# Reshaping a nanobody against an arginine-rich site

A surface crowded with arginines poses a chemical problem. Each arginine offers a positive charge, hydrogen-bond donors and a flat face for packing, and a binder must compensate for any water it strips away. On this target, an MmcQ/YjbR family DNA-binding protein from Humibacillus sp. DSM 29435, the arginines share the site with hydrophobic and acidic residues. All structures and outcomes here are computed predictions, not measurements.

Target sequence: MKLDQVTEHLSALEGVHQREQGGLLRWTVRGRLVARQLDDDALVIRSGFTEREALIAEHPETFTVAPRFEAHMMVVVELGSASSAAVRGALDAAWSLQTQGRA

Starting nanobody (VHH): QVQLVESGGGSVQAGGSLRLSCAASGYISSIAIMAWFRQAPGKGDERVAVIERSNGYTNYADSVKGRFTISQDNAKNTVYLQMNSLKPEDTALYYCASVDEESEDPEDTNWGQGTQVTVSS

Predicted starting complex, target first:
């Protein structure tokens, strides 16, 4: 999956704002993080712990969790090997998480 | 700043039990997640257990599931790790961590100093 596809998907989600910080993109809704770049080839996406387990189990080629993120509600995406459908689904779930119930 | 102080470590024979405590103090109002990590000699860090403070959700590493239990006492701002059926491979420095609700960077994790657990065969 390409970064431009990620940007296109996120721009279609209601209330999402894109910013650049230190040369890397980040996306928020209501001031809350949805996703951000780690580097040119990787993202982190906001994800609850139960959802993260399911994402990694179903799409291990797309989703991982590095040790430094294991206590955080985030999942790592490697864009070069990513399933585009799986990433879009995870971005939608992150948007829902950050717009609902957690105000 | 958040300060995390672990206690309860020590030496025990295989099959034994220990209970670790992690007391949080300072600027604790935004803490969303408390976790236990361990570092065994010559190995990287492993997240052992996590608890989400608001709803009590817990998750465990496969290596400890069924043997270890994380719990919280919010009145004391303390989390515990009950470790049962200990094995020599559980020998490690155990330390707790806290993560604020809107943390965007793992480098903003608050860490304790750790407490040593040694399990002899």
């Amino acid at each position: 999956m390409k970064l431009d596809q990620v940007t296109e998907h996120l721009s279609a989600l209601e209330g999402v704002h894109q910013r650049e910080q230190g040369g890397l993109l980040r996306w928020t809704v209501r001031g809350r993080l949805v996703a951000r770049q780690l580097d040119d080839d990787a993202l982190v996406i906001r994800s609850g712990f139960t959802e993260r387990e399911a994402l990694i189990a179903e799409h291990p080629e797309t989703f991982t969790v590095a040790p430094r993120f294991e206590a955080h509600m985030m999942v790592v995406v490697e864009l070069g090997s990513a399933s585009s459908a799986a990433v879009r689904g995870a971005l939608d779930a992150a948007w829902s998480l950050q717009t609902q119930g957690r105000a | 700043q958040v300060q995390l102080v672990e206690s309860g470590g020590g030496s025990v024979q295989a099959g034994g039990s220990l209970r670790l405590s992690c007391a949080a103090s300072g600027y604790i109002s935004s803490i969303a997640i408390m976790a236990w990590f361990r570092q065994a000699p010559g190995k990287g860090d492993e997240r052992v257990a996590v608890i989400e403070r608001s709803n009590g959700y817990t998750n465990y590493a496969d290596s400890v599931k069924g043997r270890f239990t994380i719990s919280q006492d919010n009145a004391k701002n303390t989390v515990y790790l009950q470790m049962n059926s200990l094995k020599p491979e559980d020998t490690a420095l155990y330390y707790c961590a806290s993560v604020d609700e809107e943390s965007e960077d793992p480098e903003d994790t608050n860490w304790g100093q750790g407490t040593q657990v040694t399990v002899s065969s």

Numbering is sequential along each chain, not by an antibody scheme. Residues belong to the binder unless labelled as the target's.

At the start, E101, E102 and E104 in CDR3 form salt bridges with target arginines, while I33 in CDR1 and V50 in CDR2 rest against target F49. Each round mutates the parent, the best design so far.

## Round 1: Y57L, N59V and S103T

In CDR2, Y57L and N59V replace residues that graze target T50 and E53, respectively. In CDR3, S103T replaces a serine with a backbone hydrogen bond to target R46.

The variant looks like a worse binder than the parent in the prediction and is dropped. It cannot be placed reliably on the target, so contacts offer no explanation.

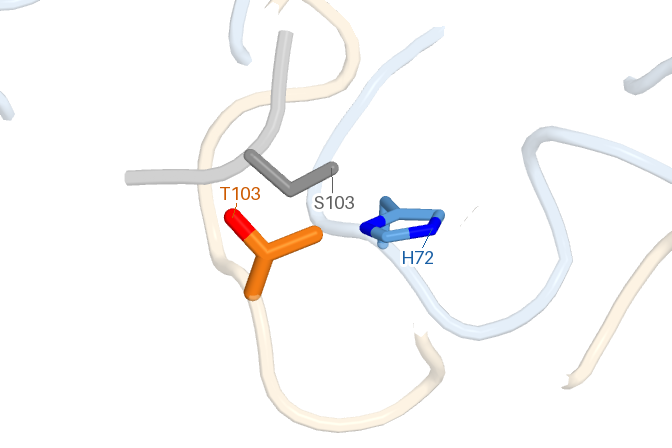
S103T near target H72, with the old side chain gray, the new one orange and target residues blue. Here and below, any dashes link polar atoms that lie close in one sampled model; the text goes by what most predictions agree on, which may be fewer bonds.

## Round 2: E52L

E52L replaces a CDR2 glutamate that only brushes target M73.

Carrying E52L, the binder is predicted to outperform the parent, and it becomes the new parent. The leucine settles against target F49. A nonpolar side chain probably suits this hydrophobic patch better than a carboxylate, which is costly to bury unpaired.

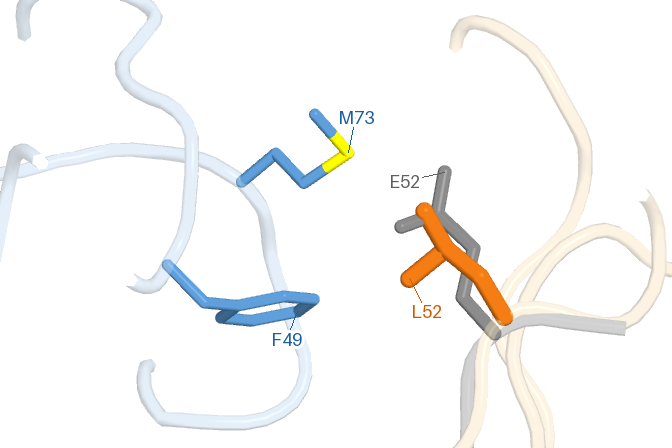
E52L beside target F49 and M73.

## Round 3: N59R and D105Y

N59R lengthens a side chain in faint contact with target E53. D105Y replaces a CDR3 aspartate that skims target R36 and H72.

When you put both into the binder, predicted affinity falls, and the parent stays. R59 forms a salt bridge with target E53, Y105 lies against target R36, and S103 gains a hydrogen bond to target H72. However, L52 loses its packing with target F49, which may outweigh those gains.

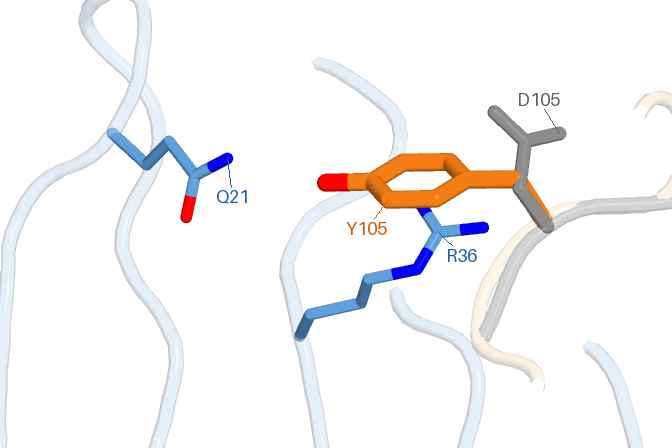
D105Y beside target Q21 and R36.

## Round 4: S103K and D105Y

S103K changes the residue whose backbone bonds to target R46, and D105Y again replaces the aspartate near target R36 and H72.

Following these mutations, the modelled complex shows improved binding, and both are carried forward. K103 keeps the backbone bond and Y105 leans on target R36, although R47 loses a hydrogen bond to target E70. An aromatic ring against arginine plausibly helps, but neither mutation is isolated. The result also casts suspicion on N59R in round 3.

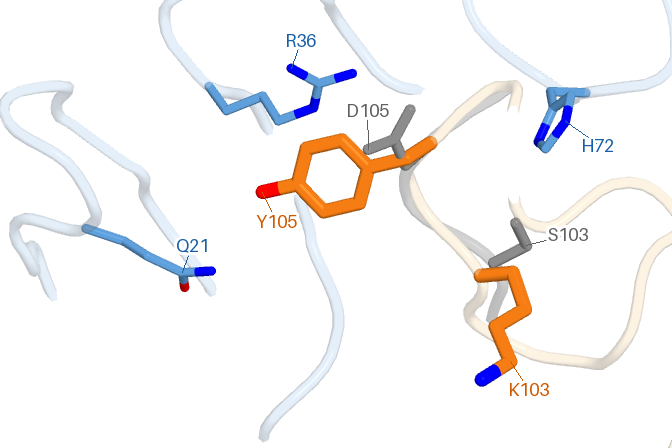
S103K and D105Y with target Q21, R36 and H72.

## Round 5: E102D

E102D shortens a CDR3 glutamate that packs against target R32 and forms salt bridges with target R32 and R102.

The variant is predicted to be neither a better nor a worse binder than the parent, which stays. Aspartate loses target R102 but holds target R32, suggesting that the latter pairing is enough.

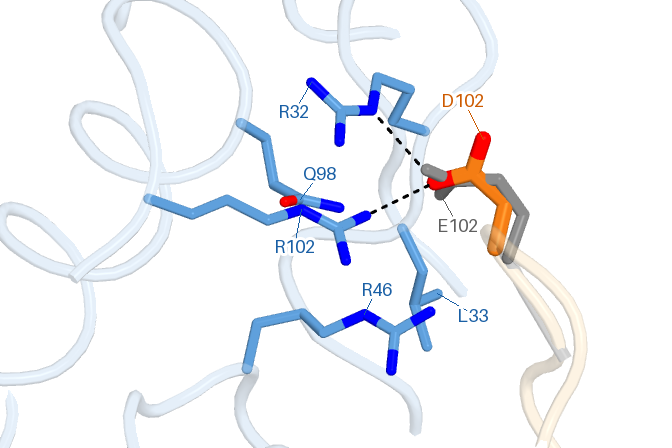
E102D among target R32, R46, Q98 and R102.

## Round 6: Y57W

Y57W enlarges the CDR2 aromatic residue that hydrogen-bonds to target T50.

With Y57W, the binder is expected to underperform the parent and is set aside. Tryptophan keeps the bond and reaches target F49, and new hydrogen bonds appear elsewhere, but N59 loses contact with that phenylalanine. The larger ring may displace a useful neighbour.

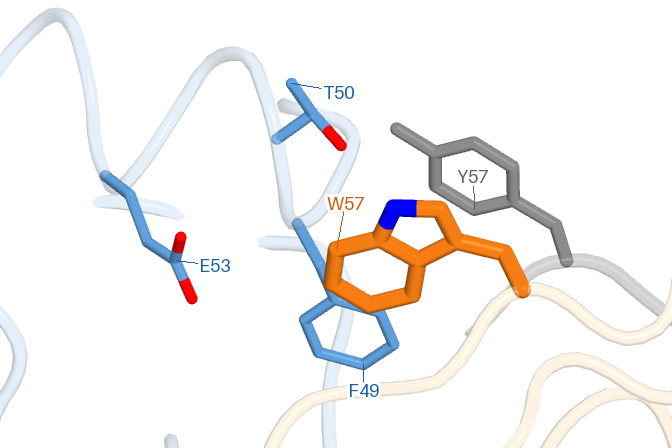
Y57W beside target F49, T50 and E53.

## Round 7: Y57L, E102D and T109S

Y57L removes the tyrosine bonded to target T50, E102D shortens the partner of target R32 and R102, and T109S trims a CDR3 threonine hydrogen-bonded to target H72.

When you introduce all three, predicted affinity holds, and the parent is retained. D102 keeps both salt bridges and S109 keeps its hydrogen bond, while L57 makes no lasting contact. The bond to target T50 seems dispensable in this combination.

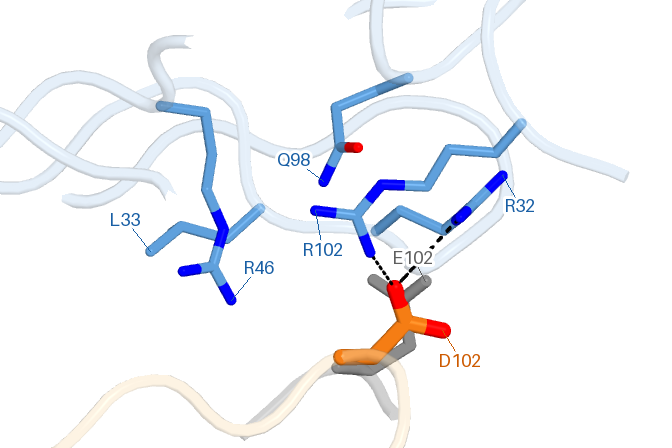
E102D with target R32, L33, R46 and R102.

## Round 8: N55D

N55D adds a negative charge at a CDR2 position with no stable target contact.

Following N55D, the computed complex shows unchanged binding, so the mutation is not kept. The aspartate finds no steady partner either, which probably explains the neutral result.

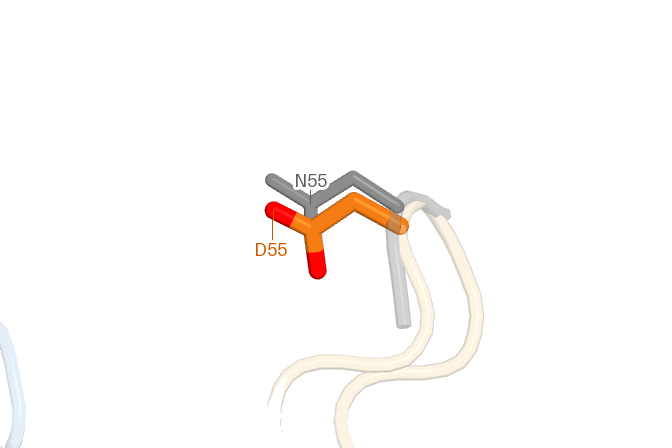
N55D, with no target residue close enough to draw.

## Round 9: K103P and Y105N

K103P puts proline where the backbone bonds to target R46, and Y105N removes the ring resting on target R36.

The variant looks like a far worse binder in the prediction and is discarded. No dependable pose emerges. Proline restricts the backbone and lacks an amide hydrogen, so it could disrupt the loop, but its effect cannot be separated from the loss of the ring.

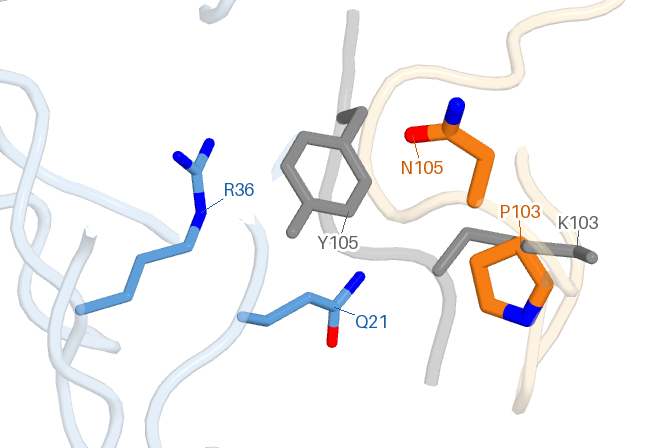
K103P and Y105N laid onto the parent's pose, with target Q21 and R36.

## Round 10: E102I

E102I puts a hydrophobic side chain in place of the acid paired with target R32 and R102.

The binder carrying E102I is predicted to underperform the parent, which stays. Isoleucine makes no consistent contact, although E101 picks up a salt bridge with target R32. Since aspartate is tolerated, charge appears to matter more than length here.

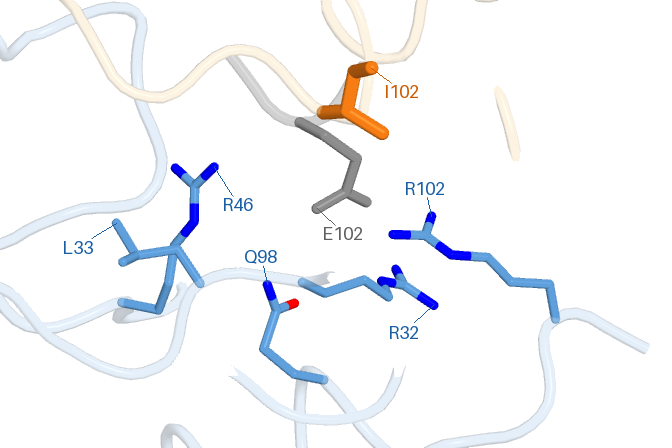
E102I among target R32, R46, Q98 and R102.

## Round 11: N55D, Y57L and T109V

N55D changes a residue without a steady partner. Y57L and T109V replace residues hydrogen-bonded to target T50 and H72, respectively.

When you make these mutations together, predicted affinity rises, giving a new parent. D55 remains unpaired, L57 and V109 only graze the old partners, and V99 loses contact with target H72. Meanwhile, E104 gains a salt bridge with target R36. CDR3 may be seated better, but no single mutation can take the credit.

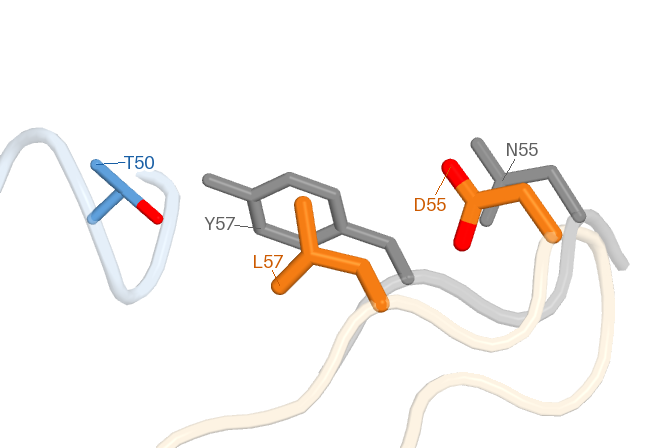
Y57L and N55D with target T50.

## Round 12: V50M, N59R and E104A

V50M and N59R enlarge two residues that touch target F49, of which N59 also hydrogen-bonds to target E53. E104A truncates a glutamate that pairs with target R26 and R36 and lies against target L33.

Following these mutations, predicted binding is severely impaired, and the parent stays. The variant has no trustworthy pose. Lost salt bridges and crowding around target F49 are both plausible causes.

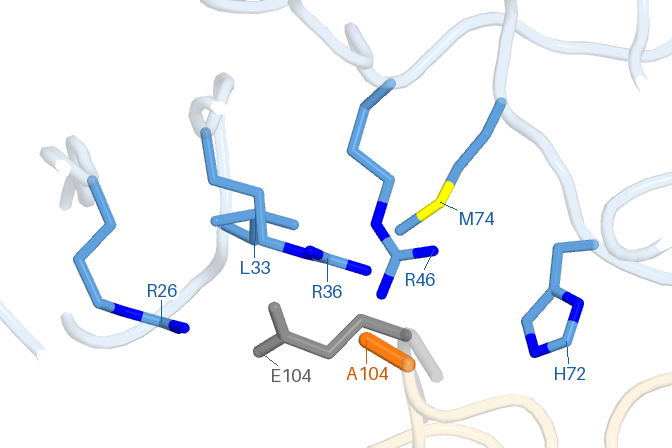
E104A laid onto the parent's pose, with target R26, L33 and R36.

## Round 13: Y105D and V109I

Y105D removes a tyrosine that packs against target R36, hydrogen-bonds to target Q21 and has a backbone bond to target H72. V109I enlarges a residue lightly touching that histidine.

The modelled variant looks like a worse binder than the parent and is dropped. D105 forms a salt bridge with target R36, and I109 packs against target H72. These gains may not repay the lost tyrosine contacts, though either mutation could be responsible.

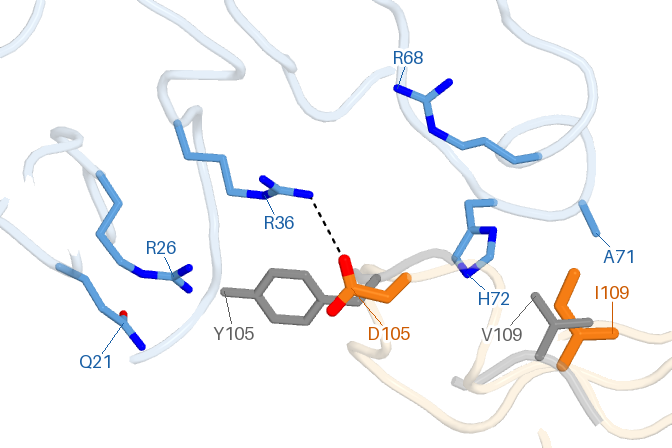
Y105D and V109I with target Q21, R36 and H72.

## Round 14: Y105N

Y105N alone replaces the tyrosine that contacts target Q21, R36 and H72.

With this mutation, the binder is expected to fall short of the parent, which stays. Asparagine keeps the backbone bond to target H72 and hydrogen-bonds to target R36, but loses the packing and the bond to target Q21. A small polar group apparently cannot replace tyrosine's surface and reach.

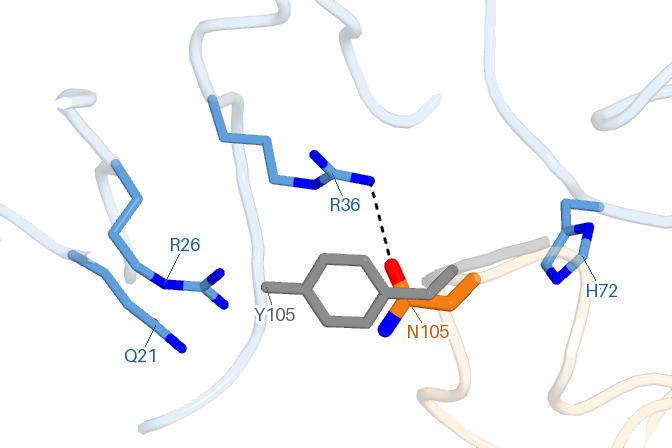
Y105N among target Q21, R26, R36 and H72.

## Round 15: E104V

E104V removes the charge that pairs with target R26 and R36, beside target L33.

When you put E104V into the binder, predicted affinity falls sharply, and the variant is discarded. Valine nestles against target L33, R46 and M74 and keeps the backbone bond to target R36. Both salt bridges vanish, however, as do the backbone bonds from E102 and K103 to target R46. The glutamate probably anchors this whole stretch of CDR3.

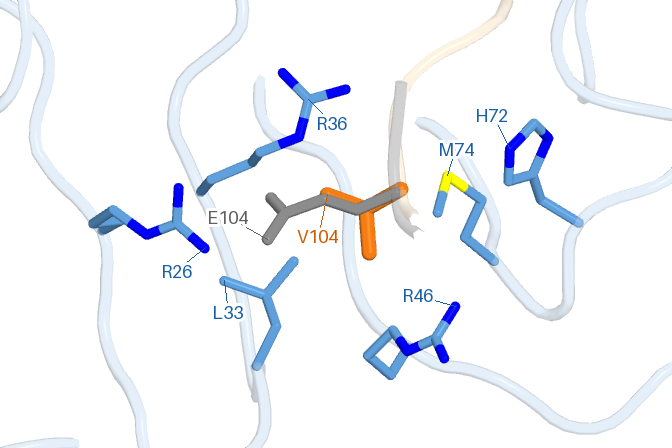
E104V among target R26, L33, R36, R46 and M74.

## Round 16: N59T

N59T replaces the asparagine that rests on target F49 and hydrogen-bonds to target E53.

Following N59T, the modelled complex shows impaired binding, and the parent is retained. Threonine preserves the packing but loses the hydrogen bond, perhaps because its hydroxyl cannot reach as far as the amide.

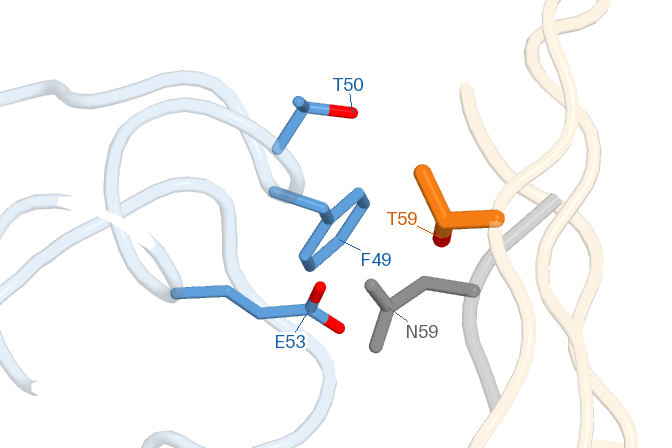
N59T beside target F49, T50 and E53.

## Round 17: Y105I

Y105I substitutes a branched aliphatic side chain for the tyrosine engaging target Q21, R36 and H72.

The variant is predicted to be a far worse binder than the parent and is dropped. Isoleucine scarcely reaches target R36 and loses both hydrogen bonds. The pose shifts, separating framework F37 from target E70 and K65 from target E53. Hydrophobicity alone seems insufficient at this position.

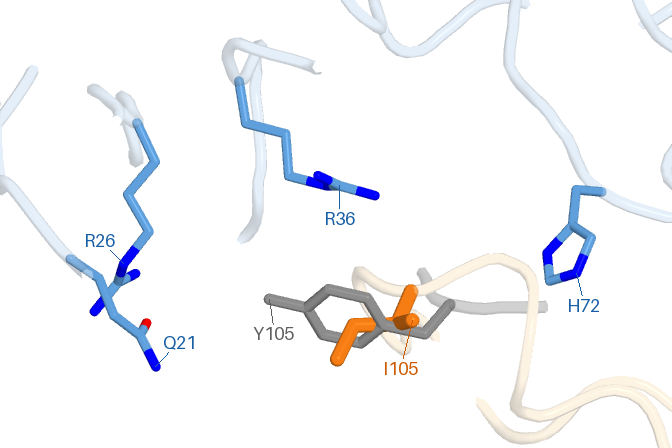
Y105I among target Q21, R26, R36 and H72.

## Round 18: L57Y, K103S and V109T

L57Y, K103S and V109T restore three starting residues. In the parent, L57 grazes target T50, the K103 backbone bonds to target R46, and V109 brushes target H72.

Carrying these reversions, the binder is predicted to underperform the parent by a wide margin, so none is kept. Y57 hydrogen-bonds to target T50, and S103 and T109 to target H72. Y57 also packs against target F49, while L52 and N59 lose it. That exchange may contribute, and the added hydrogen bonds evidently do not compensate.

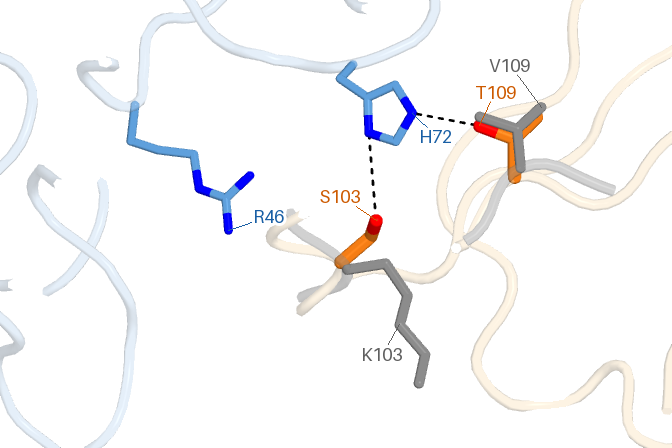
K103S and V109T with target R46 and H72.

## Round 19: I28T

I28T places a smaller, polar residue at a CDR1 position with no persistent target contact.

When you introduce I28T, predicted affinity rises, and the variant becomes the parent. Threonine makes no steady contact either, but target R102 gains a hydrogen bond with S54 and salt bridges with D55 and E101. The benefit is presumably indirect, and the contacts do not reveal how it arises.

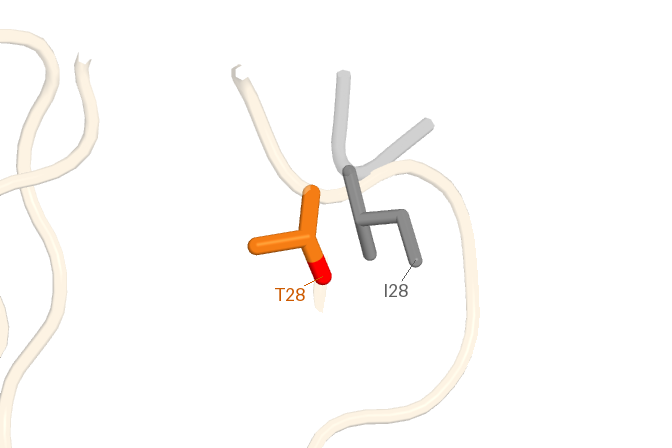
I28T, with no target residue close enough to draw.

## The resulting design

The best design is the round 19 variant, carrying I28T, E52L, N55D, Y57L, S103K, D105Y and T109V. It is predicted to bind far better than the start, and its interface is modelled with confidence.

Final sequence: QVQLVESGGGSVQAGGSLRLSCAASGYTSSIAIMAWFRQAPGKGDERVAVILRSDGLTNYADSVKGRFTISQDNAKNTVYLQMNSLKPEDTALYYCASVDEEKEYPEDVNWGQGTQVTVSS

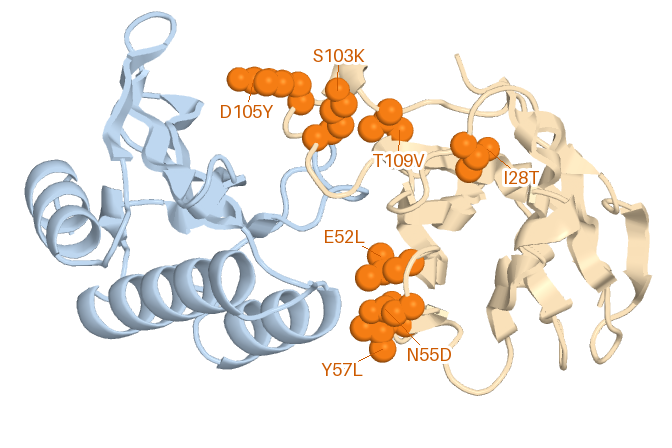
The final complex, with the target pale blue, the binder pale orange and side chains that differ from the start as orange spheres.

## What this target wants from a binder

The predictions favor a CDR3 that meets the target's arginines with both charge and shape. Glutamate at 104 pairs with target R26 and R36, and either acid at 102 serves target R32. At 105, tyrosine against target R36 fares best among the residues tried. Backbone bonds from 102 and 103 to target R46 accompany these contacts.

Around target F49, the favored design uses hydrophobic I33 and V50, neither tested alone, and an asparagine at 59 that also reaches target E53. Leucine is preferred to glutamate at 52 and ends up against target R102, alongside S54, D55 and E101. Threonine at 28 appears to help indirectly, while L57, K103 and V109 are supported only in combinations.

The predictions disfavor hydrophobic replacements for the acids at 102 and 104, loss of the tyrosine at 105, tryptophan at 57 and threonine at 59. They also caution against judging a mutation by its own new contacts, since several poorer variants gain a bond while their neighbours lose their hold on the target.